The target is a cytidyltransferase-like domain-containing protein from the Terrabacteria group.

Target sequence: MIHGRFQPFHNGHLEYLRGAAERSDEVWIGITNPDPEHIKPEASDPLRHLPESNPFSYAERLLMVKAAAAEVGLEPGAVHVIPFPVNEPELWPAYVPEGVTQYLRLFSAWGGTKLDRLREAGYEVVILDEGAEKEISGADVRAALRDGGDWESLVPPGVARVVRELYDSLNVKPL

Starting binder: MTREEAEELLDRLIEEQLEMSRRYHLFRAEVMASDPGSEDGKKLREDFVEFYEEKNKEEKKFAKFLPKILKLLQ

This is the structural model for those sequences.
């Protein structure tokens, strides 16, 4: 199993997914923060302070994740996309099957906290990568989307297609 | 319910969520294009707040219901 916010799913996430898919014939993909952020807009300026770090709905992220999974050569029946309430470990047995190996990348101290929580819940954890630096961040992709930069080079082709289909037909920007 | 019925229900629920997202982006664009000082612009902003809260409420319901459907498909 892998997990992330996927806001959006980018090429760094694809490498993460491939790391798990190389080690298993069946993969669970947990979309974290499945609920909308608790921000109440004000009628005087309702667009101010809308969530900039989580612009895509769960359903939009699901389409991106499914498109990315098709690129790693797994059969559609071998890929399971689930919501993953990362901050509520008591709910994990309701979402995640027992005995599913948890794959992590450790780029920060927060990754170490997730590692400890997964082990305490009884999951086997495999570290795929650790270090101080990510090659691609969700924030970089979101900035490129906002500013009209080269966001398409930062995401898998299937994800780029999903984003275009969702927003180009509406003549609007996601950010 | 059957596996096939659960798959059809899941597809329908995802389509409804995507339509909600579509309505959000269009409504946001309409608010951005309106005059905040006009009566119409003020009403659009009030209506957007109500829509945004309803959207969040519906997304939460979907997120709670989704695990039940996914268990039927496993």
């Amino acid at each position: 199993m892998i997990h992330g916010r996927f806001q959006p799913f980018h090429n760094g996430h694809l490498e993460y997914l491939r790391g798990a898919a190389e080690r298993s014939d069946e993969v669970w993909i947990g979309i974290t923060n499945p609920d909308p952020e608790h921000i109440k807009p004000e009628a005087s300026d309702p667009l101010r302070h809308l969530p900039e770090s989580n612009p895509f709905s769960y359903a939009e992220r699901l389409l991106m994740v499914k498109a990315a999974a098709a690129e790693v050569g797994l059969e559609p029946g071998a890929v399971h996309v689930i919501p993953f309430p990362v901050n509520e470990p008591e709910l994990w047995p309701a979402y995640v099957p027992e005995g599913v190996t948890q794959y992590l990348r450790l780029f920060s101290a927060w990754g170490g906290t997730k590692l400890d929580r997964l082990r305490e819940a009884g999951y086997e954890v495999v570290i795929l990568d650790e270090g101080a630096e990510k090659e691609i961040s969700g924030a970089d992709v979101r900035a490129a989307l906002r500013d009209g930069g080269d966001w398409e080079s930062l995401v898998p082709p299937g994800v780029a297609r999903v984003v275009r289909e969702l927003y180009d037909s509406l003549n609007v920007k996601p950010l | 319910m059957t596996r096939e019925e659960a798959e059809e229900l899941l597809d329908r629920l995802i389509e409804e969520q995507l339509e909600m997202s579509r309505r959000y982006h269009l409504f946001r664009a309409e608010v951005m294009a309106s005059d905040p000082g006009s009566e119409d612009g003020k009403k659009l902003r009030e209506d957007f707040v109500e829509f945004y809260e309803e959207k969040n409420k519906e997304e939460k319901k979907f997120a709670k219901f989704l695990p039940k459907i996914l268990k039927l498909l496993q």

All structures and binding effects described here are computed predictions, not experimental measurements.

## Candidate 1: L18F/M32E

Binder L18 rests against target A59, E60 and L63, and binder M32 against target L47. Predicted affinity falls sharply with these mutations. E32 still meets L47, but F18 trades A59 and E60 for target V162, E165 and L166, suggesting that the ring fits poorly in leucine's place.

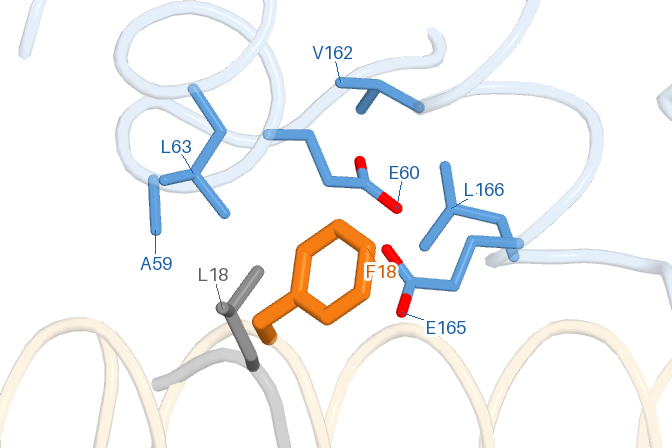
L18F near target A59, E60, L63 and L166, with the old side chain gray, the new orange and the target blue. Here and below, any dashes link polar atoms that lie close in one sampled model; only those that persist from model to model count as bonds in the text.

## Candidate 2: R22V/M32F

Binder R22 and M32 touch target L170 and L47, respectively. The candidate is a far poorer predicted binder. It cannot be placed reliably on the target, so the cause is unresolved.

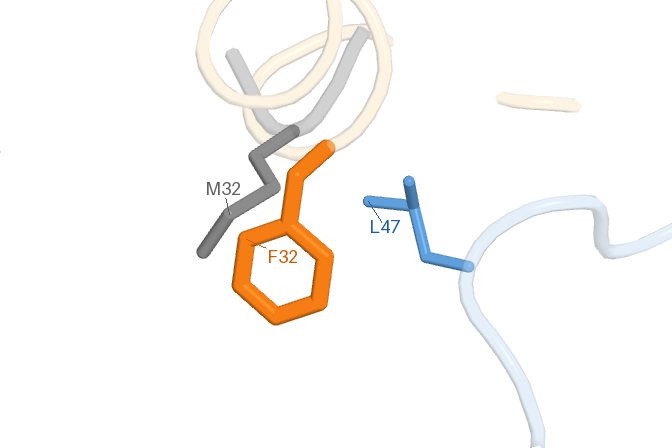
M32F beside target L47, overlaid on the earlier pose.

## Candidate 3: S21D/M32E

Binder S21 hydrogen-bonds to target S57 and touches E60, while binder M32 meets target L47. The pair is predicted to boost binding and enters the working design. Those contacts persist, although D21 brings a like charge near E60. The benefit may be indirect: binder R28 gains a hydrogen bond to the target K173 backbone, and binder E53 and N56 reach target K40 and H38.

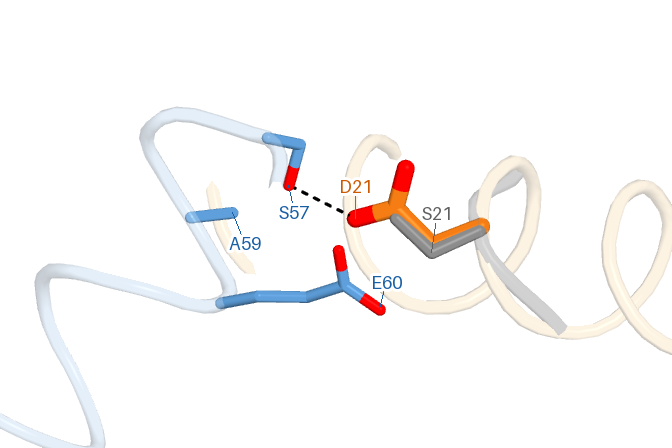
S21D with target S57, A59 and E60.

## Candidate 4: V49Y/K71F

Binder V49 sits on target P41 and A43, and binder K71 on target A94. These mutations are expected to reduce affinity. Y49 finds no new partner, F71 leaves the target, and the recently gained K40 and H38 contacts disappear. The bulky rings may disturb the fit.

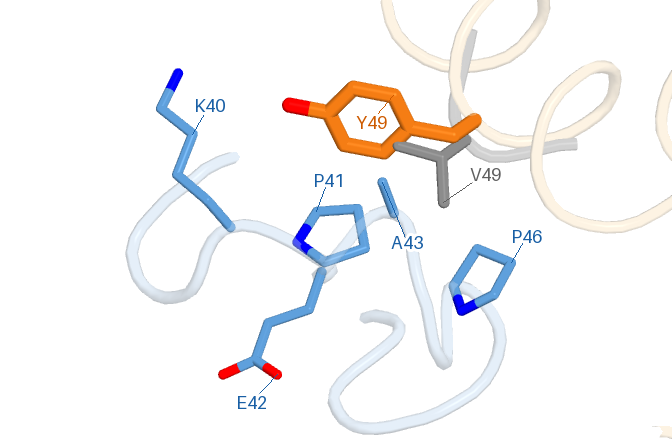
V49Y near target P41, A43 and P46.

## Candidate 5: L18F/N56T

Binder L18 contacts target A59, E60 and L63, while binder N56 touches target H38. The pair is predicted to destabilize the complex severely. No dependable binding arrangement emerges, but the mutation shared with candidate 1 casts suspicion on F18.

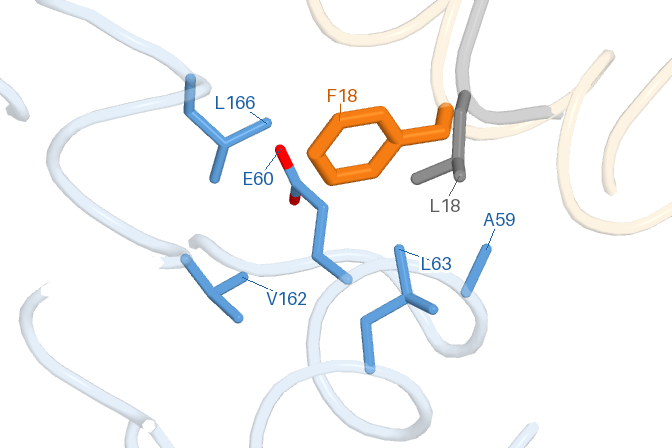
L18F among target A59, E60, L63, V162 and L166.

## Candidate 6: Y24A/E53I

Binder Y24 grazes target L50, and binder E53 lies against target K40. Predicted affinity falls. Neither replacement keeps a steady contact, and removing the carboxylate beside a lysine plausibly costs electrostatic attraction.

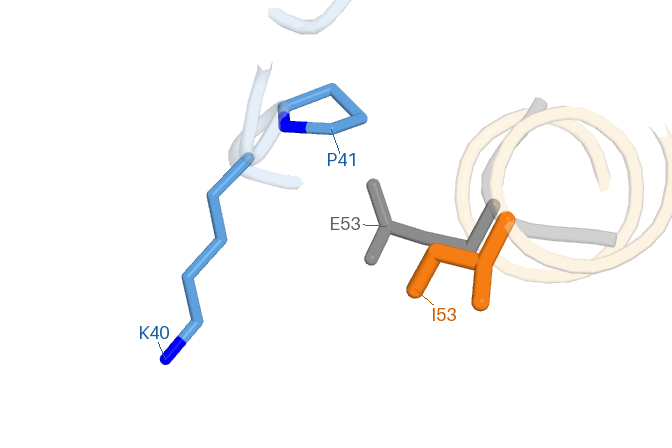
E53I beside target K40 and P41.

## Candidate 7: Y24F/N56T

Binder Y24, at the edge of target L50, loses its hydroxyl, while binder N56, on target H38, becomes threonine. Predicted binding is essentially unchanged, and the working design stays. F24 settles onto L50, whereas T56 only brushes target P36, so a gain may offset a loss.

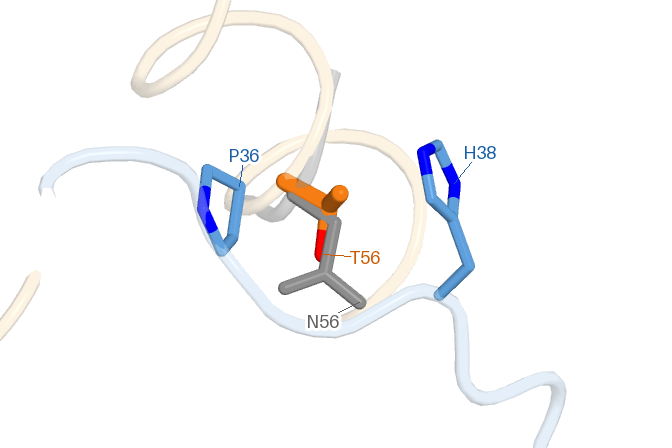
N56T with target P36 and H38.

## Candidate 8: R28P/L70A

Binder R28 touches target L47 and hydrogen-bonds to the backbone of K173 and P174; binder L70 covers target I82 and P83. The mutations are predicted to diminish binding greatly. The binder's placement becomes uncertain. Proline probably disrupts the first helix, and alanine offers little hydrophobic surface.

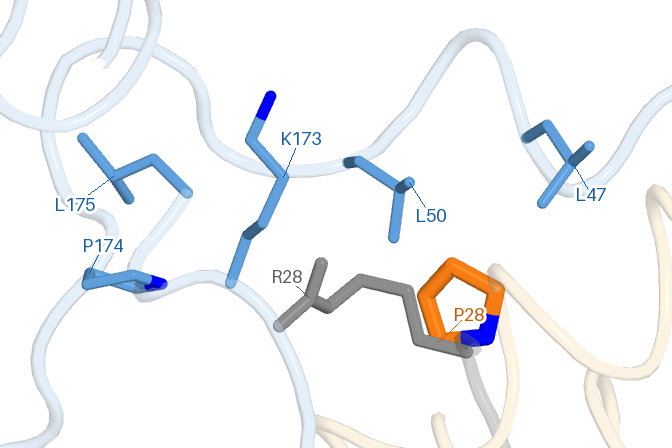
R28P near target L47, K173 and P174.

## Candidate 9: Y52P/F62L

Binder Y52 contacts target P41 and L50, and binder F62 leans on target Y58. Predicted affinity drops steeply, and no credible complex is found. A likely cause is proline, which removes the aromatic ring and interrupts backbone hydrogen bonding in the second helix.

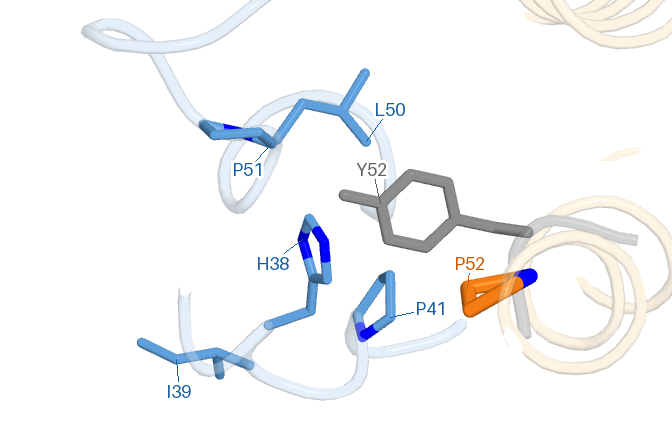
Y52P near target P41 and L50, superimposed on the earlier pose.

## Candidate 10: F48Y/L66G

Binder F48 nestles against target P46, L47 and L50, and binder L66 against target Y58 and P83. The result is a poorer predicted binder. Y48 exchanges L50 for target P41, and G66 has no lasting contact. Glycine may both leave a gap and loosen the helix.

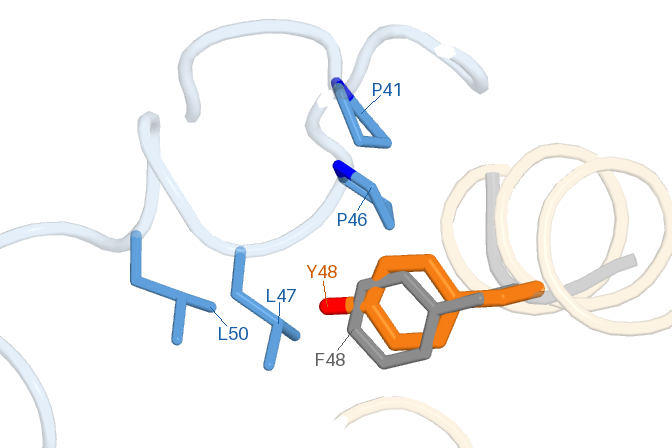
F48Y among target P41, P46, L47 and L50.

## Candidate 11: E59K/L70Y

Binder E59 only skims target S57, while binder L70 rests on target I82 and P83. Together the mutations are predicted to stabilize the complex, and both are kept. K59 reaches target H38. Y70 retains leucine's partners, adds target Y95 and hydrogen-bonds to target Y58, so this site appears to suit a ring with a polar tip.

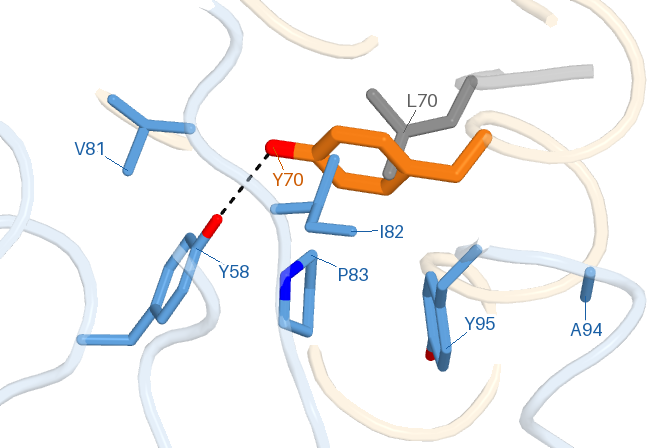
L70Y with target Y58, I82, P83 and Y95.

## Candidate 12: Q17F/F62L

Binder Q17 touches target S57 and A59, hydrogen-bonding to the latter's backbone, and binder F62 meets target Y58. The pair is expected to reduce affinity drastically. The modelled complex is too uncertain to interpret, though phenylalanine cannot supply glutamine's hydrogen bond and may crowd the site.

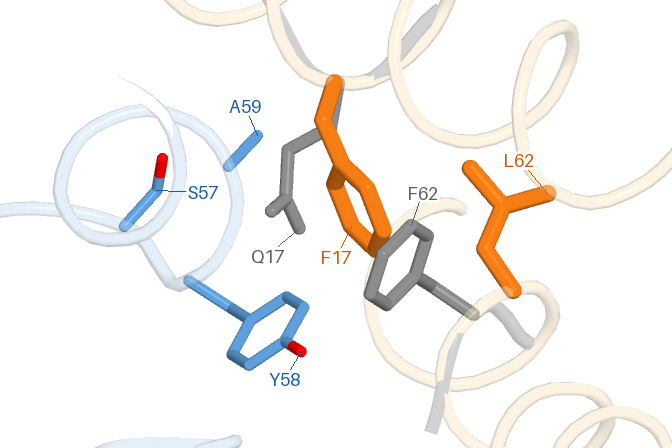
Q17F/F62L near target S57, Y58 and A59, overlaid on the earlier pose.

## Candidate 13: N56G/F62T

Binder N56 touches target H38 and hydrogen-bonds to the I39 backbone; binder F62 contacts target Y58. Predicted affinity holds roughly level, and neither mutation is kept. G56 scarcely reaches H38 and T62 loses Y58, but new contacts from binder Y52 and E53 to H38 may compensate.

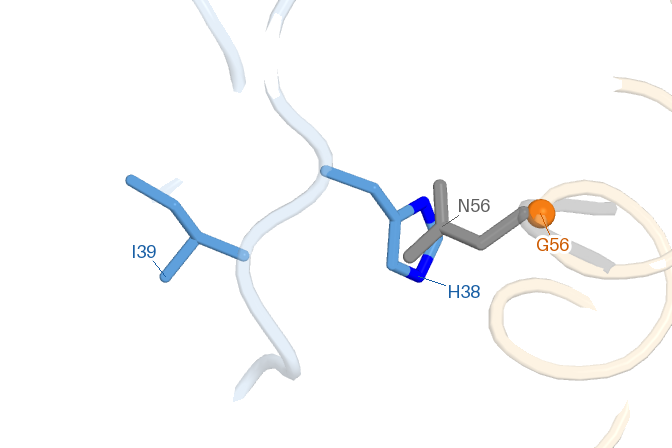
N56G beside target H38 and I39.

## Candidate 14: L26K/F48Q

Binder L26 lies on target L170, and binder F48 on target P46, L47 and L50. This candidate is a much poorer predicted binder. K26 hardly touches L170, Q48 disengages, and binder R28, E32 and R45 lose their contacts with L47 or P46. Polar replacements seem ill suited to these hydrophobic patches.

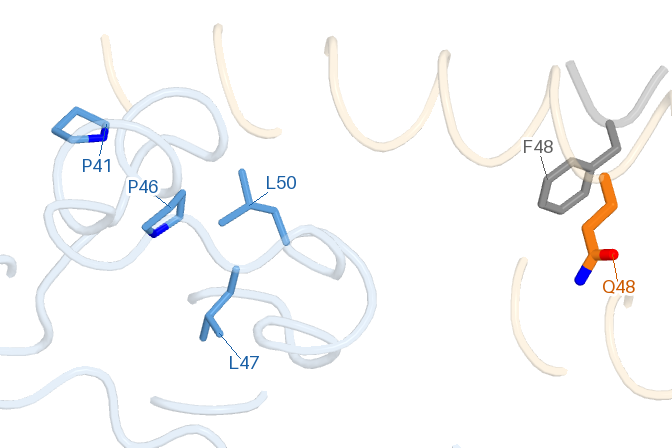
F48Q near target P46, L47 and L50.

## Candidate 15: K57R/A63L

Binder K57 has no steady partner, while binder A63 touches target D35. The mutations are expected to enhance affinity and join the working design. R57 remains off the interface, but L63 spans target P34 and D35, perhaps filling spare space. Binder K60 also gains a salt bridge to D35, and binder Y52 and E53 engage target H38.

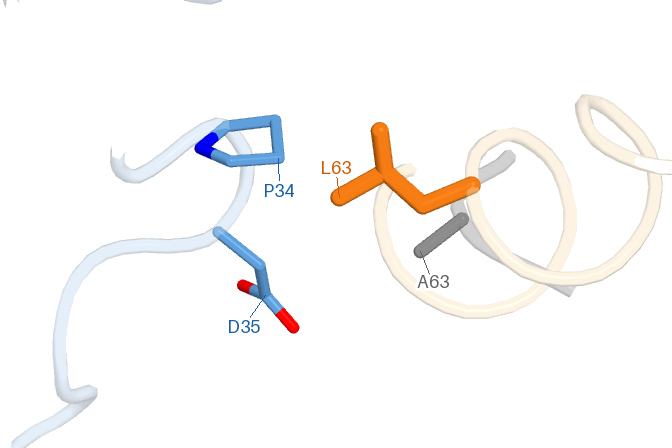
A63L with target P34 and D35.

## Candidate 16: Y24W/R45V

Binder Y24 now rests on target L50, and binder R45 on target P46. The pair is predicted to diminish binding. W24 adds target H49 and V45 adds target A43, yet binder F48 loses L50 and binder V49 loses A43. The new side chains may displace their neighbours.

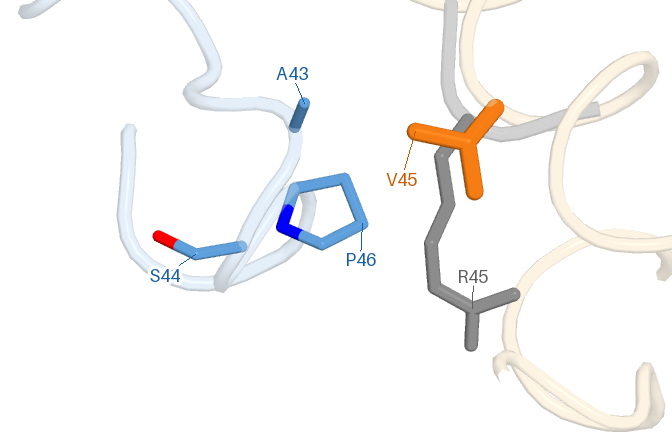
R45V near target A43, S44 and P46.

## Candidate 17: L18F/H25R

Binder L18 contacts target A59, E60 and L63, and binder H25 hydrogen-bonds to target E60 and Y167. Predicted affinity falls, even though R25 forms a salt bridge with E60 and keeps the Y167 bond. F18 again leaves A59 for target V162, E165 and L166, making it the likelier cause.

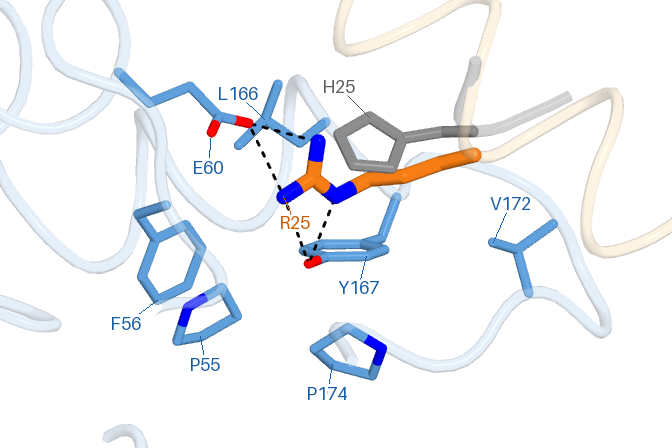
H25R with target E60, L166 and Y167.

## Candidate 18: L10A/D21S

Binder L10 makes no lasting target contact, while binder D21 hydrogen-bonds to target S57 beside E60. The mutations are predicted to destabilize the complex greatly. S21 keeps both partners, so local contacts do not explain the drop. Farther away, binder E53 loses target K40 and binder Y70 loses its bond to target Y58.

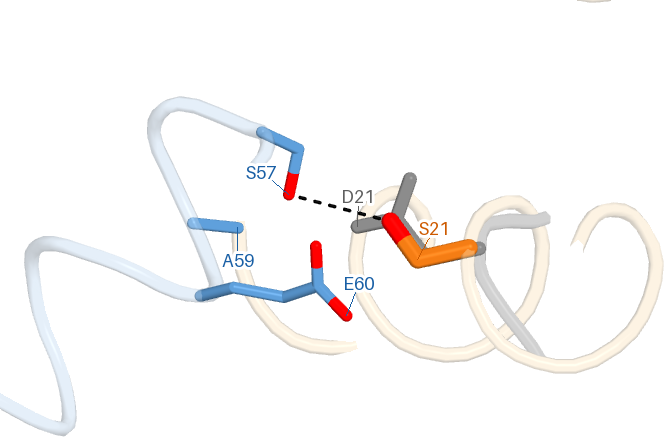
D21S with target S57, A59 and E60.

## What the target wants

The best design is candidate 15, a far better predicted binder than the start, carrying S21D/M32E/K57R/E59K/A63L/L70Y.

Final sequence: MTREEAEELLDRLIEEQLEMDRRYHLFRAEVEASDPGSEDGKKLREDFVEFYEEKNREKKKFLKFLPKIYKLLQ

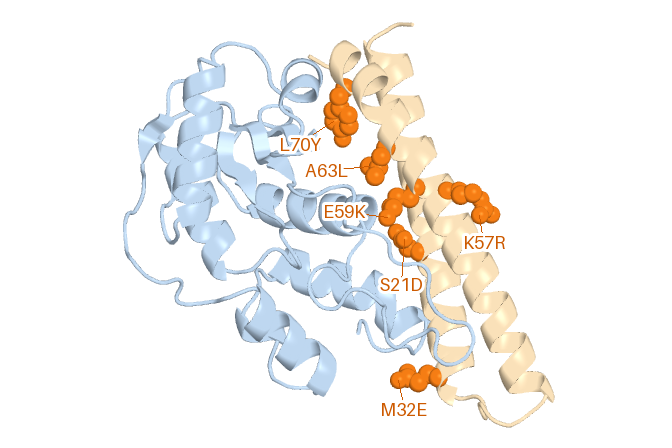
The final complex, with the target pale blue, the binder pale orange and mutated side chains as orange spheres.

Because mutations come in pairs, individual preferences are inferences. On the binder's first helix, the predictions favor leucine at 18 and 26 against target L63 and L170, and hydrogen-bonding side chains at 21, 25 and 28: aspartate for target S57, histidine for E60 and Y167, and arginine for the K173 and P174 backbone.

On the second helix, they favor aromatic F48 and Y52 against the target loop from P41 to L50, E53 beside target H38 and K40, and lysines at 59 and 60 for salt bridges to target D35. Leucines at 63 and 66 cover target P34 and Y58, while tyrosine at 70 combines packing with a hydrogen bond.

The predictions disfavor phenylalanine at binder position 18, prolines at 28 and 52, and small or polar replacements for the hydrophobic residues at 26, 48 and 66. Added bulk appears most useful where it extends the interface without displacing neighbouring contacts.